The target is chorismate mutase from Pseudomonas, or possibly one domain of it, an enzyme that converts chorismate to prephenate. Its site is a largely helical surface of nonpolar and charged side chains, bordered by a loop near the amino terminus.

Target sequence: MSDAYTYPSFLVTLGVSTLHYIPMVESLRAEVLQLRSERANIGLKALSENRSPTGDEVARVRVLNRELVDREPELLVILECLYSALREDMELAKSQA

The starting design is a helical minibinder of 86 residues: PSRRERRRVVRRAQKKYDEIEELGEEFKEVADKDPDKAGELLLEILEKVFEIKQIFADAGPDEDLDLAFSVFLFAALEIIMSILIV

Predicted starting complex, target first:
């Protein structure tokens, strides 16, 4: 179900590289938000029940933390790629004006 | 780093994040009207995200600061995604 995103008009004039990174940013963002939400819910559930997390809950949090640690650097790399592609497109546009 | 130093790092990052919010609002005002300005605003937002990353990197490893950086990163990412996807 990865349909085309509706892009703001300024993106339509940009190069293919810039447009390529947008779905990658959104996909990684969605993964990280889901992981963070699950971790928060484990903590909130234990707190709401006035108890410590169970052994299974602690193990799950450790897995979620590992996955989050891996995803944040990936997101930053993709954002750097988006920045570089966009800067190149903007600089090319200026040199042609 | 001490508690005072951590607060100083977070305050610097907050100031940069506030600038990102202002740029995001300006982007929304110009997006359909001035594509060159819209692109420049997005470049500035990304530059400030990297500045926030650098602020935390300069402070050195610290669990509390790593958590704070994650909060700023994902708050800024929400603004970026609101710009990239209508």
């Amino acid at each position: 179900m990865s349909d085309a995103y509706t892009y703001p008009s300024f993106l339509v004039t940009l190069g293919v590289s810039t447009l390529h990174y947008i779905p990658m940013v959104e996909s990684l963002r969605a993964e990280v938000l889901q992981l963070r939400s699950e971790r928060a819910n484990i903590g909130l559930k234990a707190l709401s029940e006035n108890r410590s997390p169970t052994g299974d809950e602690v193990a799950r949090v450790r897995v979620l933390n590992r996955e989050l640690v891996d995803r944040e650097p990936e997101l930053l790399v993709i954002l750097e790629c988006l920045y570089s592609a966009l800067r190149e497109d903007m600089e090319l546009a200026k040199s042609q004006a | 780093p001490s508690r005072r130093e951590r607060r100083r790092v977070v305050r610097r990052a907050q100031k940069k994040y506030d600038e990102i919010e202002e740029l995001g609002e300006e982007f929304k005002e110009v997006a359909d009207k001035d594509p060159d300005k819209a692109g420049e605003l997005l470049l500035e937002i990304l530059e400030k995200v990297f500045e926030i990353k650098q602020i935390f990197a300069d402070a050195g490893p610290d669990e509390d600061l790593d958590l704070a950086f994650s909060v700023f990163l994902f708050a800024a990412l929400e603004i970026i995604m609101s710009i990239l996807i209508v």

Every structure and every effect on binding described here is predicted by computation, and none is measured. Each mutant is made from the working design, the best so far, and compared with it.

The first mutant combines Phe50His and Leu77Lys. Binder Phe50, in helix 2, rests on target Leu79, Glu80 and Tyr83, while Leu77, in helix 3, lies against target Arg29 and Leu75. The predicted effect on binding is strongly unfavorable. The mutant cannot be placed reliably on the target, so its contacts are unknown. A lysine would plausibly suffer between a leucine and a positive arginine, but the two changes are not separated here.

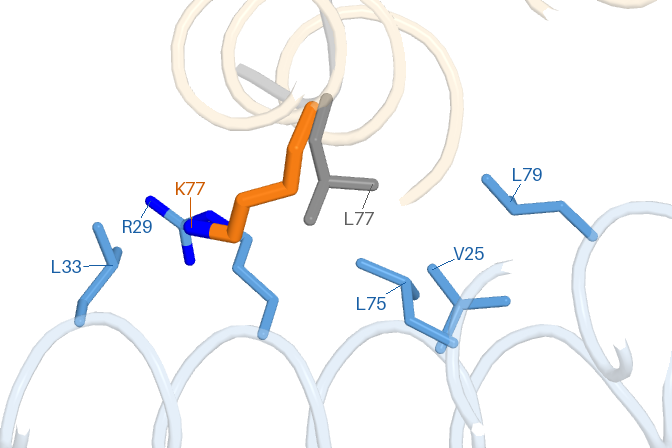
Leu77Lys, laid onto the earlier design's pose near target Arg29, Leu75 and Leu79, with the old side chain gray, the new one orange and target residues blue. Here and below, any dashes link polar atoms that lie close in one sampled model; the text counts only contacts that most of the models share.

Leu42Ala trims a helix 2 side chain that touches target Phe10 and Leu86. As for the consequences, predicted binding holds. The alanine only grazes Leu86, and binder Ile85 gains contact with target Ile22. The leucine's bulk appears dispensable.

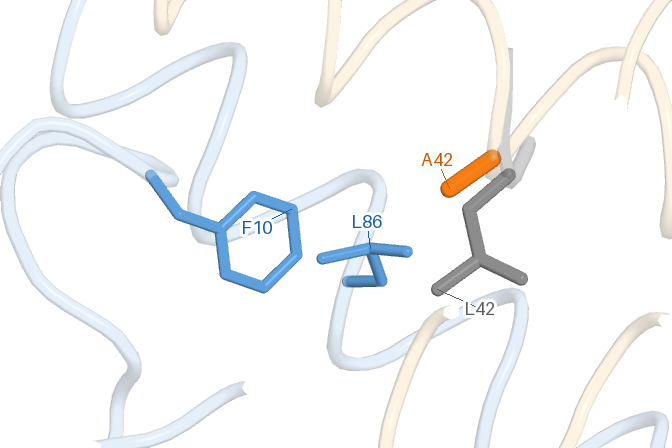
Leu42Ala beside target Phe10 and Leu86.

When it comes to Leu42Val, at the same position against target Phe10 and Leu86, computed binding stays about where it was. Valine keeps both partners, and binder Ile85 again meets target Ile22. This position seems indifferent to the size of an aliphatic side chain.

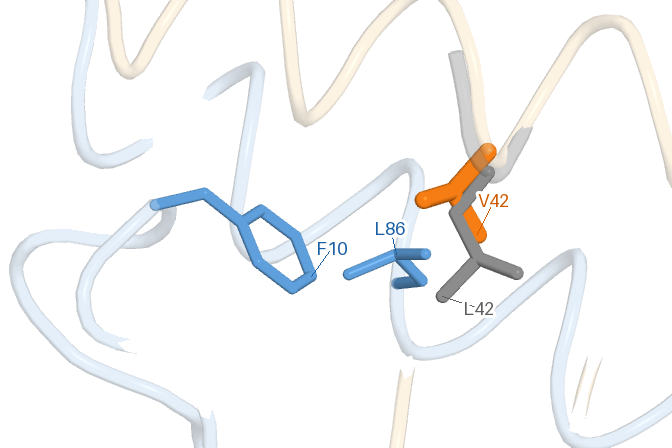
Leu42Val beside target Phe10 and Leu86.

The binder is next changed by Met81Lys in helix 3, where the methionine lies across target Val25, Glu26 and Arg29. What follows for predicted binding is no net effect. The lysine forms a salt bridge with Glu26 but sits near the like charge of Arg29, and binder Ser70 gains a hydrogen bond to target Arg36. Attraction may simply offset repulsion and lost packing.

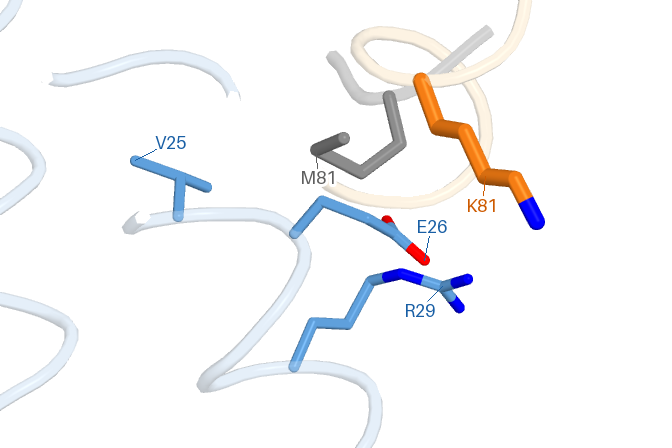
Met81Lys with target Val25, Glu26 and Arg29.

Leu46Trp and Ile83Tyr introduce aromatic rings together. Leu46, in helix 2, contacts target Leu82 and Tyr83, and Ile83, in helix 3, brushes target Pro8 and Phe10. The pair is computed to be unfavorable. Tryptophan extends to target Leu79 and Leu86 as well, while tyrosine only skims Pro8. Binder Phe50 loses target Leu79, and binder Glu78 loses its salt bridge to target Arg29, so the added bulk may disturb the fit elsewhere.

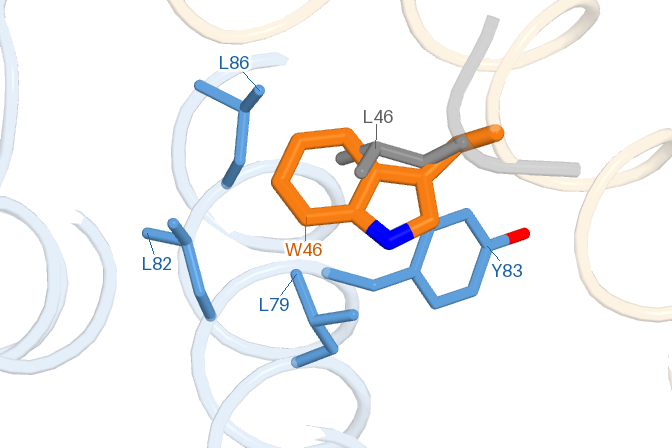
Leu46Trp among target Leu79, Leu82, Tyr83 and Leu86.

Leu84Met alters a residue late in helix 3 that leans on target Ile22. The modelled consequence is that binding holds. Methionine also reaches target Leu11 and Leu82, and the binder's tail adds contacts with target Tyr7 and Ile22. The wider contact brings no evident benefit, and the starting sequence remains the working design.

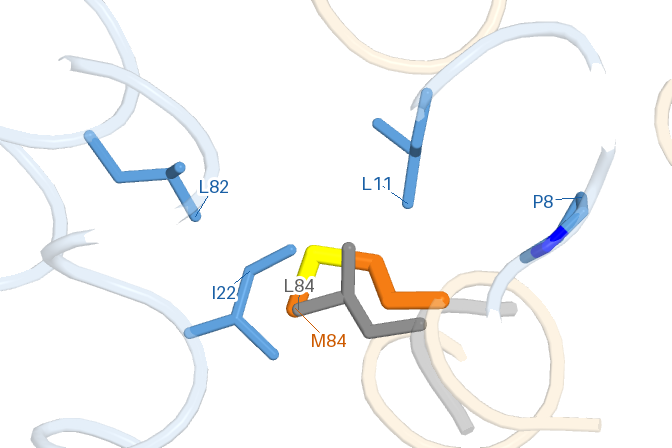
Leu84Met with target Pro8, Leu11, Ile22 and Leu82.

Leu43Met comes with Leu73Val. Leu43, in helix 2, nestles among target Tyr83, Leu86, Arg87 and Met90, and Leu73, in helix 3, meets target Leu75 and Leu76. With this pair, expected binding stays much as it was. Methionine retains the same neighbors, valine hardly reaches Leu75, and binder Leu46 picks up target Leu79. Nonpolar packing here can apparently absorb modest changes of shape.

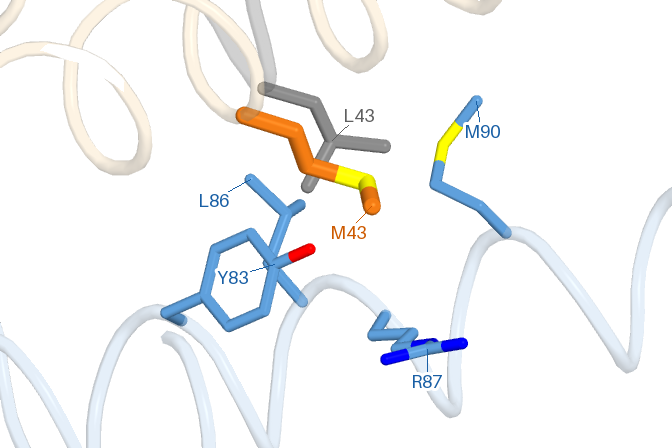
Leu43Met among target Tyr83, Leu86, Arg87 and Met90.

The binder is changed in helix 1 by Phe27Val, which removes a ring lying against target Phe10. What follows is a predicted enhancement of binding, and this mutant becomes the working design. Valine still touches Phe10, which gains binder Ala31 and Ile83 as partners and loses binder Leu42. Binder Glu40 also meets target Met90. The smaller side chain probably lets the target's ring settle more snugly among the binder's helices.

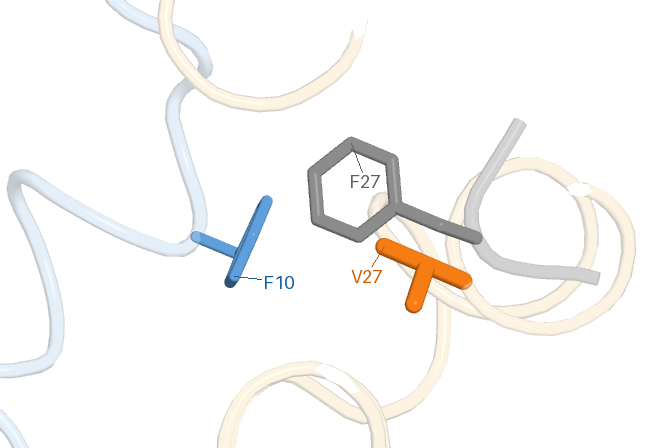
Phe27Val next to target Phe10.

Asp36Phe is paired with Leu77Met. Asp36, in helix 2, makes only glancing contact with target Leu14 and Met90, and Leu77 rests on target Arg29 and Leu75. Predicted binding improves, and both changes are carried forward. Phenylalanine lies against target Leu14, Ala93 and Lys94, while methionine keeps the leucine's partners and adds target Val32. Binder Pro35, Leu42 and Phe74 gain target Leu14, Phe10 and Leu68, respectively. Either change could help by burying more nonpolar surface.

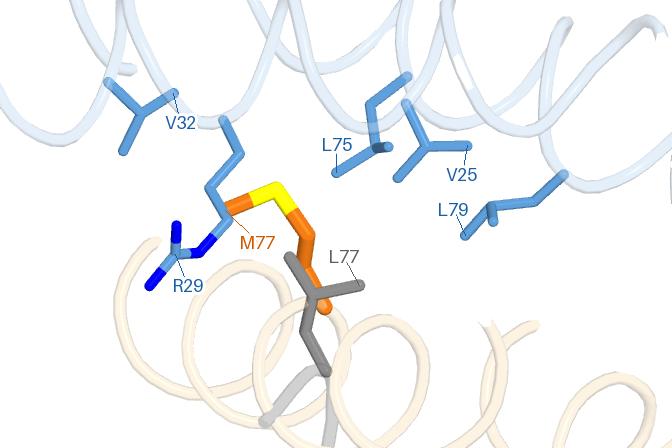
Leu77Met with target Val25, Arg29, Val32, Leu75 and Leu79.

Glu63Arg and Asp66Tyr replace acids early in helix 3. Glu63 forms a salt bridge with target Arg62, and Asp66 lightly touches target Val69 and Glu72. Here computed binding stays about level. Arginine finds no lasting partner, tyrosine merely brushes Glu72, and some packing elsewhere shifts or is lost. The salt bridge seems to be worth little, as is common for ion pairs exposed to water.

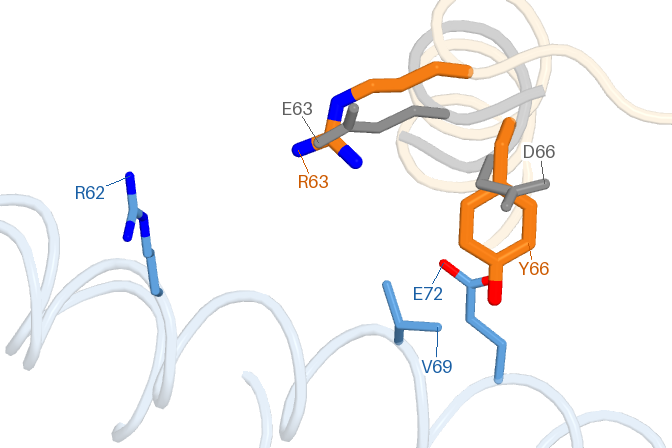
Glu63Arg and Asp66Tyr near target Arg62, Val69 and Glu72.

The binder is then changed by Glu63Gln alone, which neutralizes the partner of target Arg62 while keeping its size. No net effect on binding is predicted. Glutamine makes no stable contact, and binder Leu67 parts from target Asn65. This supports the inference that position 63 needs no negative charge.

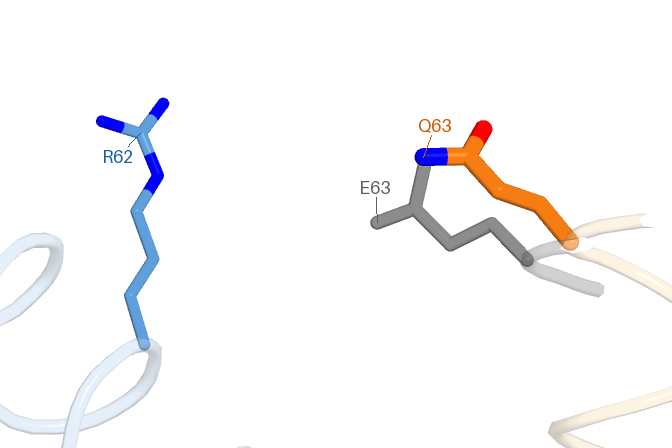
Glu63Gln near target Arg62.

Ala31Asp accompanies Leu46Tyr. Ala31, in helix 1, touches target Phe10, and Leu46 now contacts target Leu79, Leu82 and Tyr83. The computed effect on binding is negligible. Tyrosine keeps the leucine's partners, whereas aspartate only skirts target Pro8, Ser9 and Phe10. Binder Asp32 and Asp66 gain target Ser9 and Val69, and binder Ser70 trades its hydrogen bond to target Glu72 for simple contact. Position 46 can evidently hold a ring, so the earlier setback may reflect tryptophan's greater size or the accompanying Ile83Tyr.

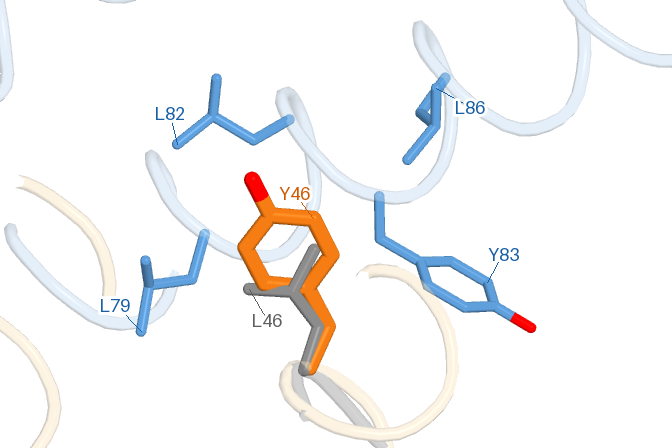
Leu46Tyr among target Leu79, Leu82, Tyr83 and Leu86.

Ile80Leu moves the branch point of a helix 3 side chain that sits against target Leu79. In the prediction, binding holds. Leucine makes the same contact, although binder Pro35 loses target Leu14. The isomers appear interchangeable here.

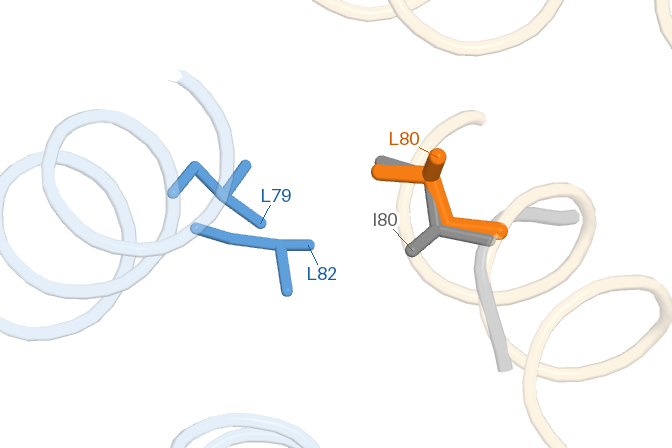
Ile80Leu beside target Leu79 and Leu82.

Val86Pro affects the binder's terminal residue, which touches target Thr6 and Pro8 and shares a backbone hydrogen bond with Thr6. With this change, modelled binding stays roughly where it was. Proline, which has no amide hydrogen to donate, keeps no persistent contact, and binder Leu67 loses target Asn65. A chain end may be too mobile for its contacts to count for much.

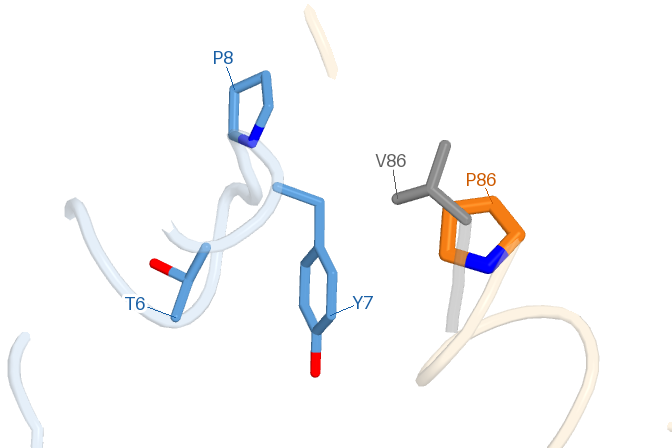
Val86Pro with target Thr6, Tyr7 and Pro8.

The binder is changed by Val71Asp, at a helix 3 position that has no regular contact with the target. What follows for predicted binding is enhancement, and the change joins the working design. Aspartate forms salt bridges with target Arg36 and Arg39. Binder Phe74 gains target Leu33 and Arg36, and binder Asp66 gains target Val69. Some packing on target Phe10 and Leu14 lapses, as does a hydrogen bond from binder Ser70 to target Glu72. The likely source of the gain is a carboxylate placed where neighboring arginines can share it.

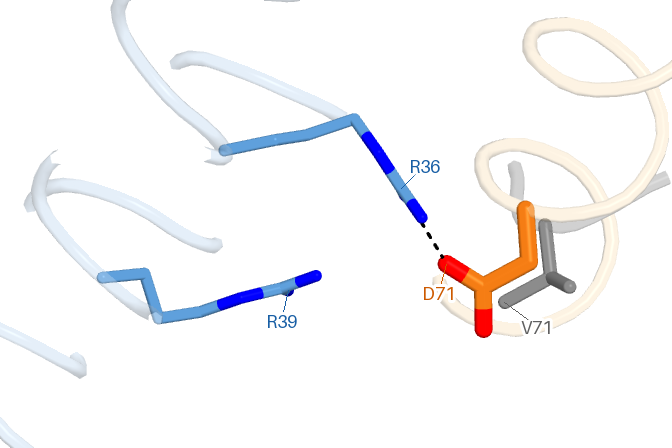
Val71Asp facing target Arg36 and Arg39.

Phe50Ala removes the helix 2 ring that covers target Leu79, Glu80 and Tyr83. The predicted effect is close to none, although alanine has no steady hold on the target. The contacts do not explain this tolerance. It does point to Leu77Lys as the likelier cause of the first mutant's large loss, though histidine is not tested alone and the background now differs.

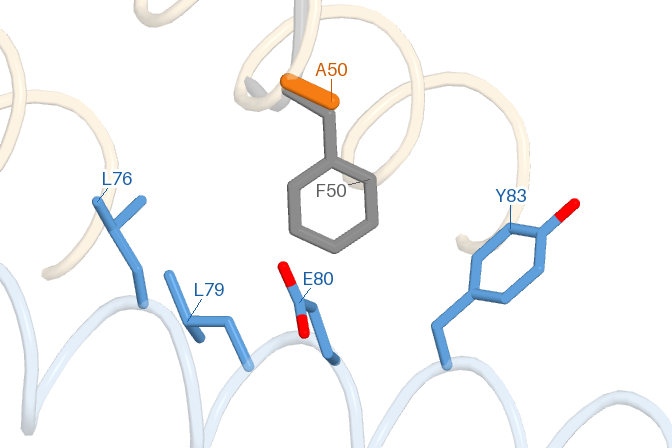
Phe50Ala with target Leu76, Leu79, Glu80 and Tyr83.

Phe36Lys replaces the helix 2 ring lying on target Leu14, Ala93 and Lys94. The computed consequence is that binding holds. Lysine only grazes target Leu14, Met90 and Lys94, and binder Leu84 gains target Leu11. Since the ring is expendable, Leu77Met may have supplied the earlier joint improvement, although removing Asp36 could also have helped. The working design keeps Phe36.

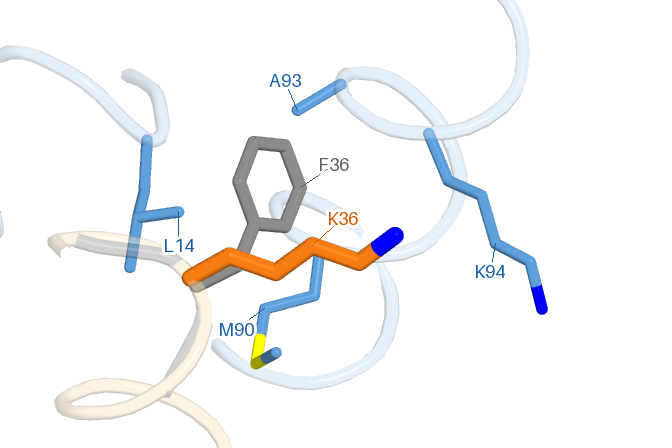
Phe36Lys near target Leu14, Met90, Ala93 and Lys94.

When it comes to Glu78Asp, which shortens the helix 3 acid paired with target Arg29, predicted binding gets worse. Aspartate still forms the salt bridge, while binder Phe74 moves from target Leu33 to Leu68 and Leu75, and binder Leu42 regains target Phe10. The shorter side chain may hold Arg29 only with poorer geometry, but the contacts alone do not settle this.

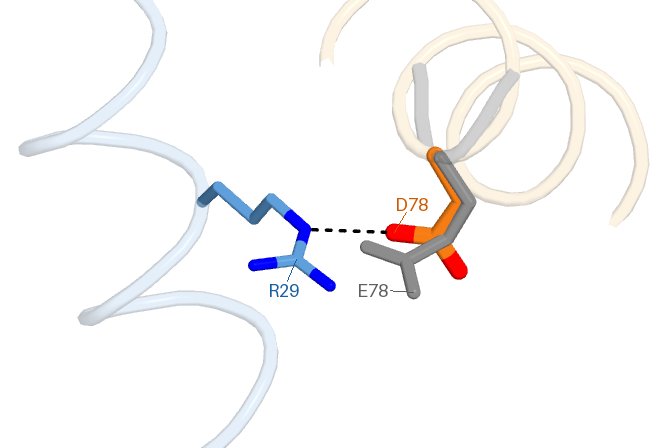
Glu78Asp facing target Arg29.

The best design overall carries Phe27Val, Asp36Phe, Val71Asp and Leu77Met. Its interface is modelled with confidence, and it is predicted to bind far better than the start.

Its sequence is: PSRRERRRVVRRAQKKYDEIEELGEEVKEVADKDPFKAGELLLEILEKVFEIKQIFADAGPDEDLDLAFSDFLFAAMEIIMSILIV

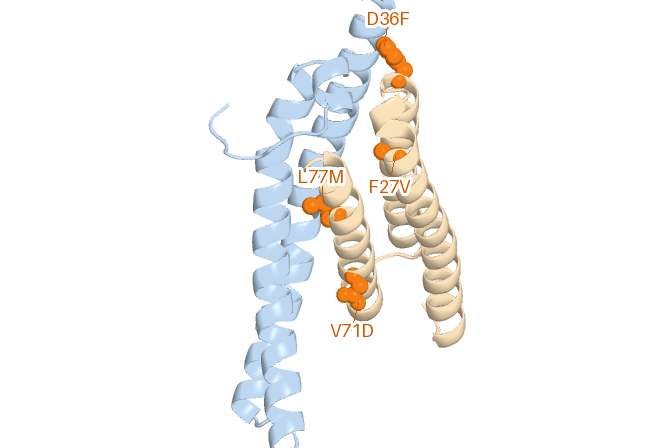
The whole final complex, with the target pale blue, the binder pale orange and the side chains that differ from the start as orange spheres.

The predictions favor a binder that lays a nonpolar face along the target's helices and meets the adjoining arginines with acids. Binder Leu43, Leu46, Phe69, Leu73 and Met77 cover the target's leucine-rich strip from Leu75 to Leu86, and binder Phe74 rests on target Val32 and Leu33. The clearest preferences, each isolated by a single change, are valine over phenylalanine at position 27 beside target Phe10, aspartate at 71 for target Arg36 and Arg39, and glutamate over aspartate at 78 for target Arg29. Less directly, the predictions favor a flexible nonpolar side chain at 77.

Binder positions 36, 42, 50, 63 and 86 tolerate lost contacts, and extra contacts at 84 bring no computed gain. The changes to avoid are a shorter acid at 78, tryptophan at 46 together with tyrosine at 83, and probably a positive charge at 77, where the target offers nonpolar surface and an arginine of its own.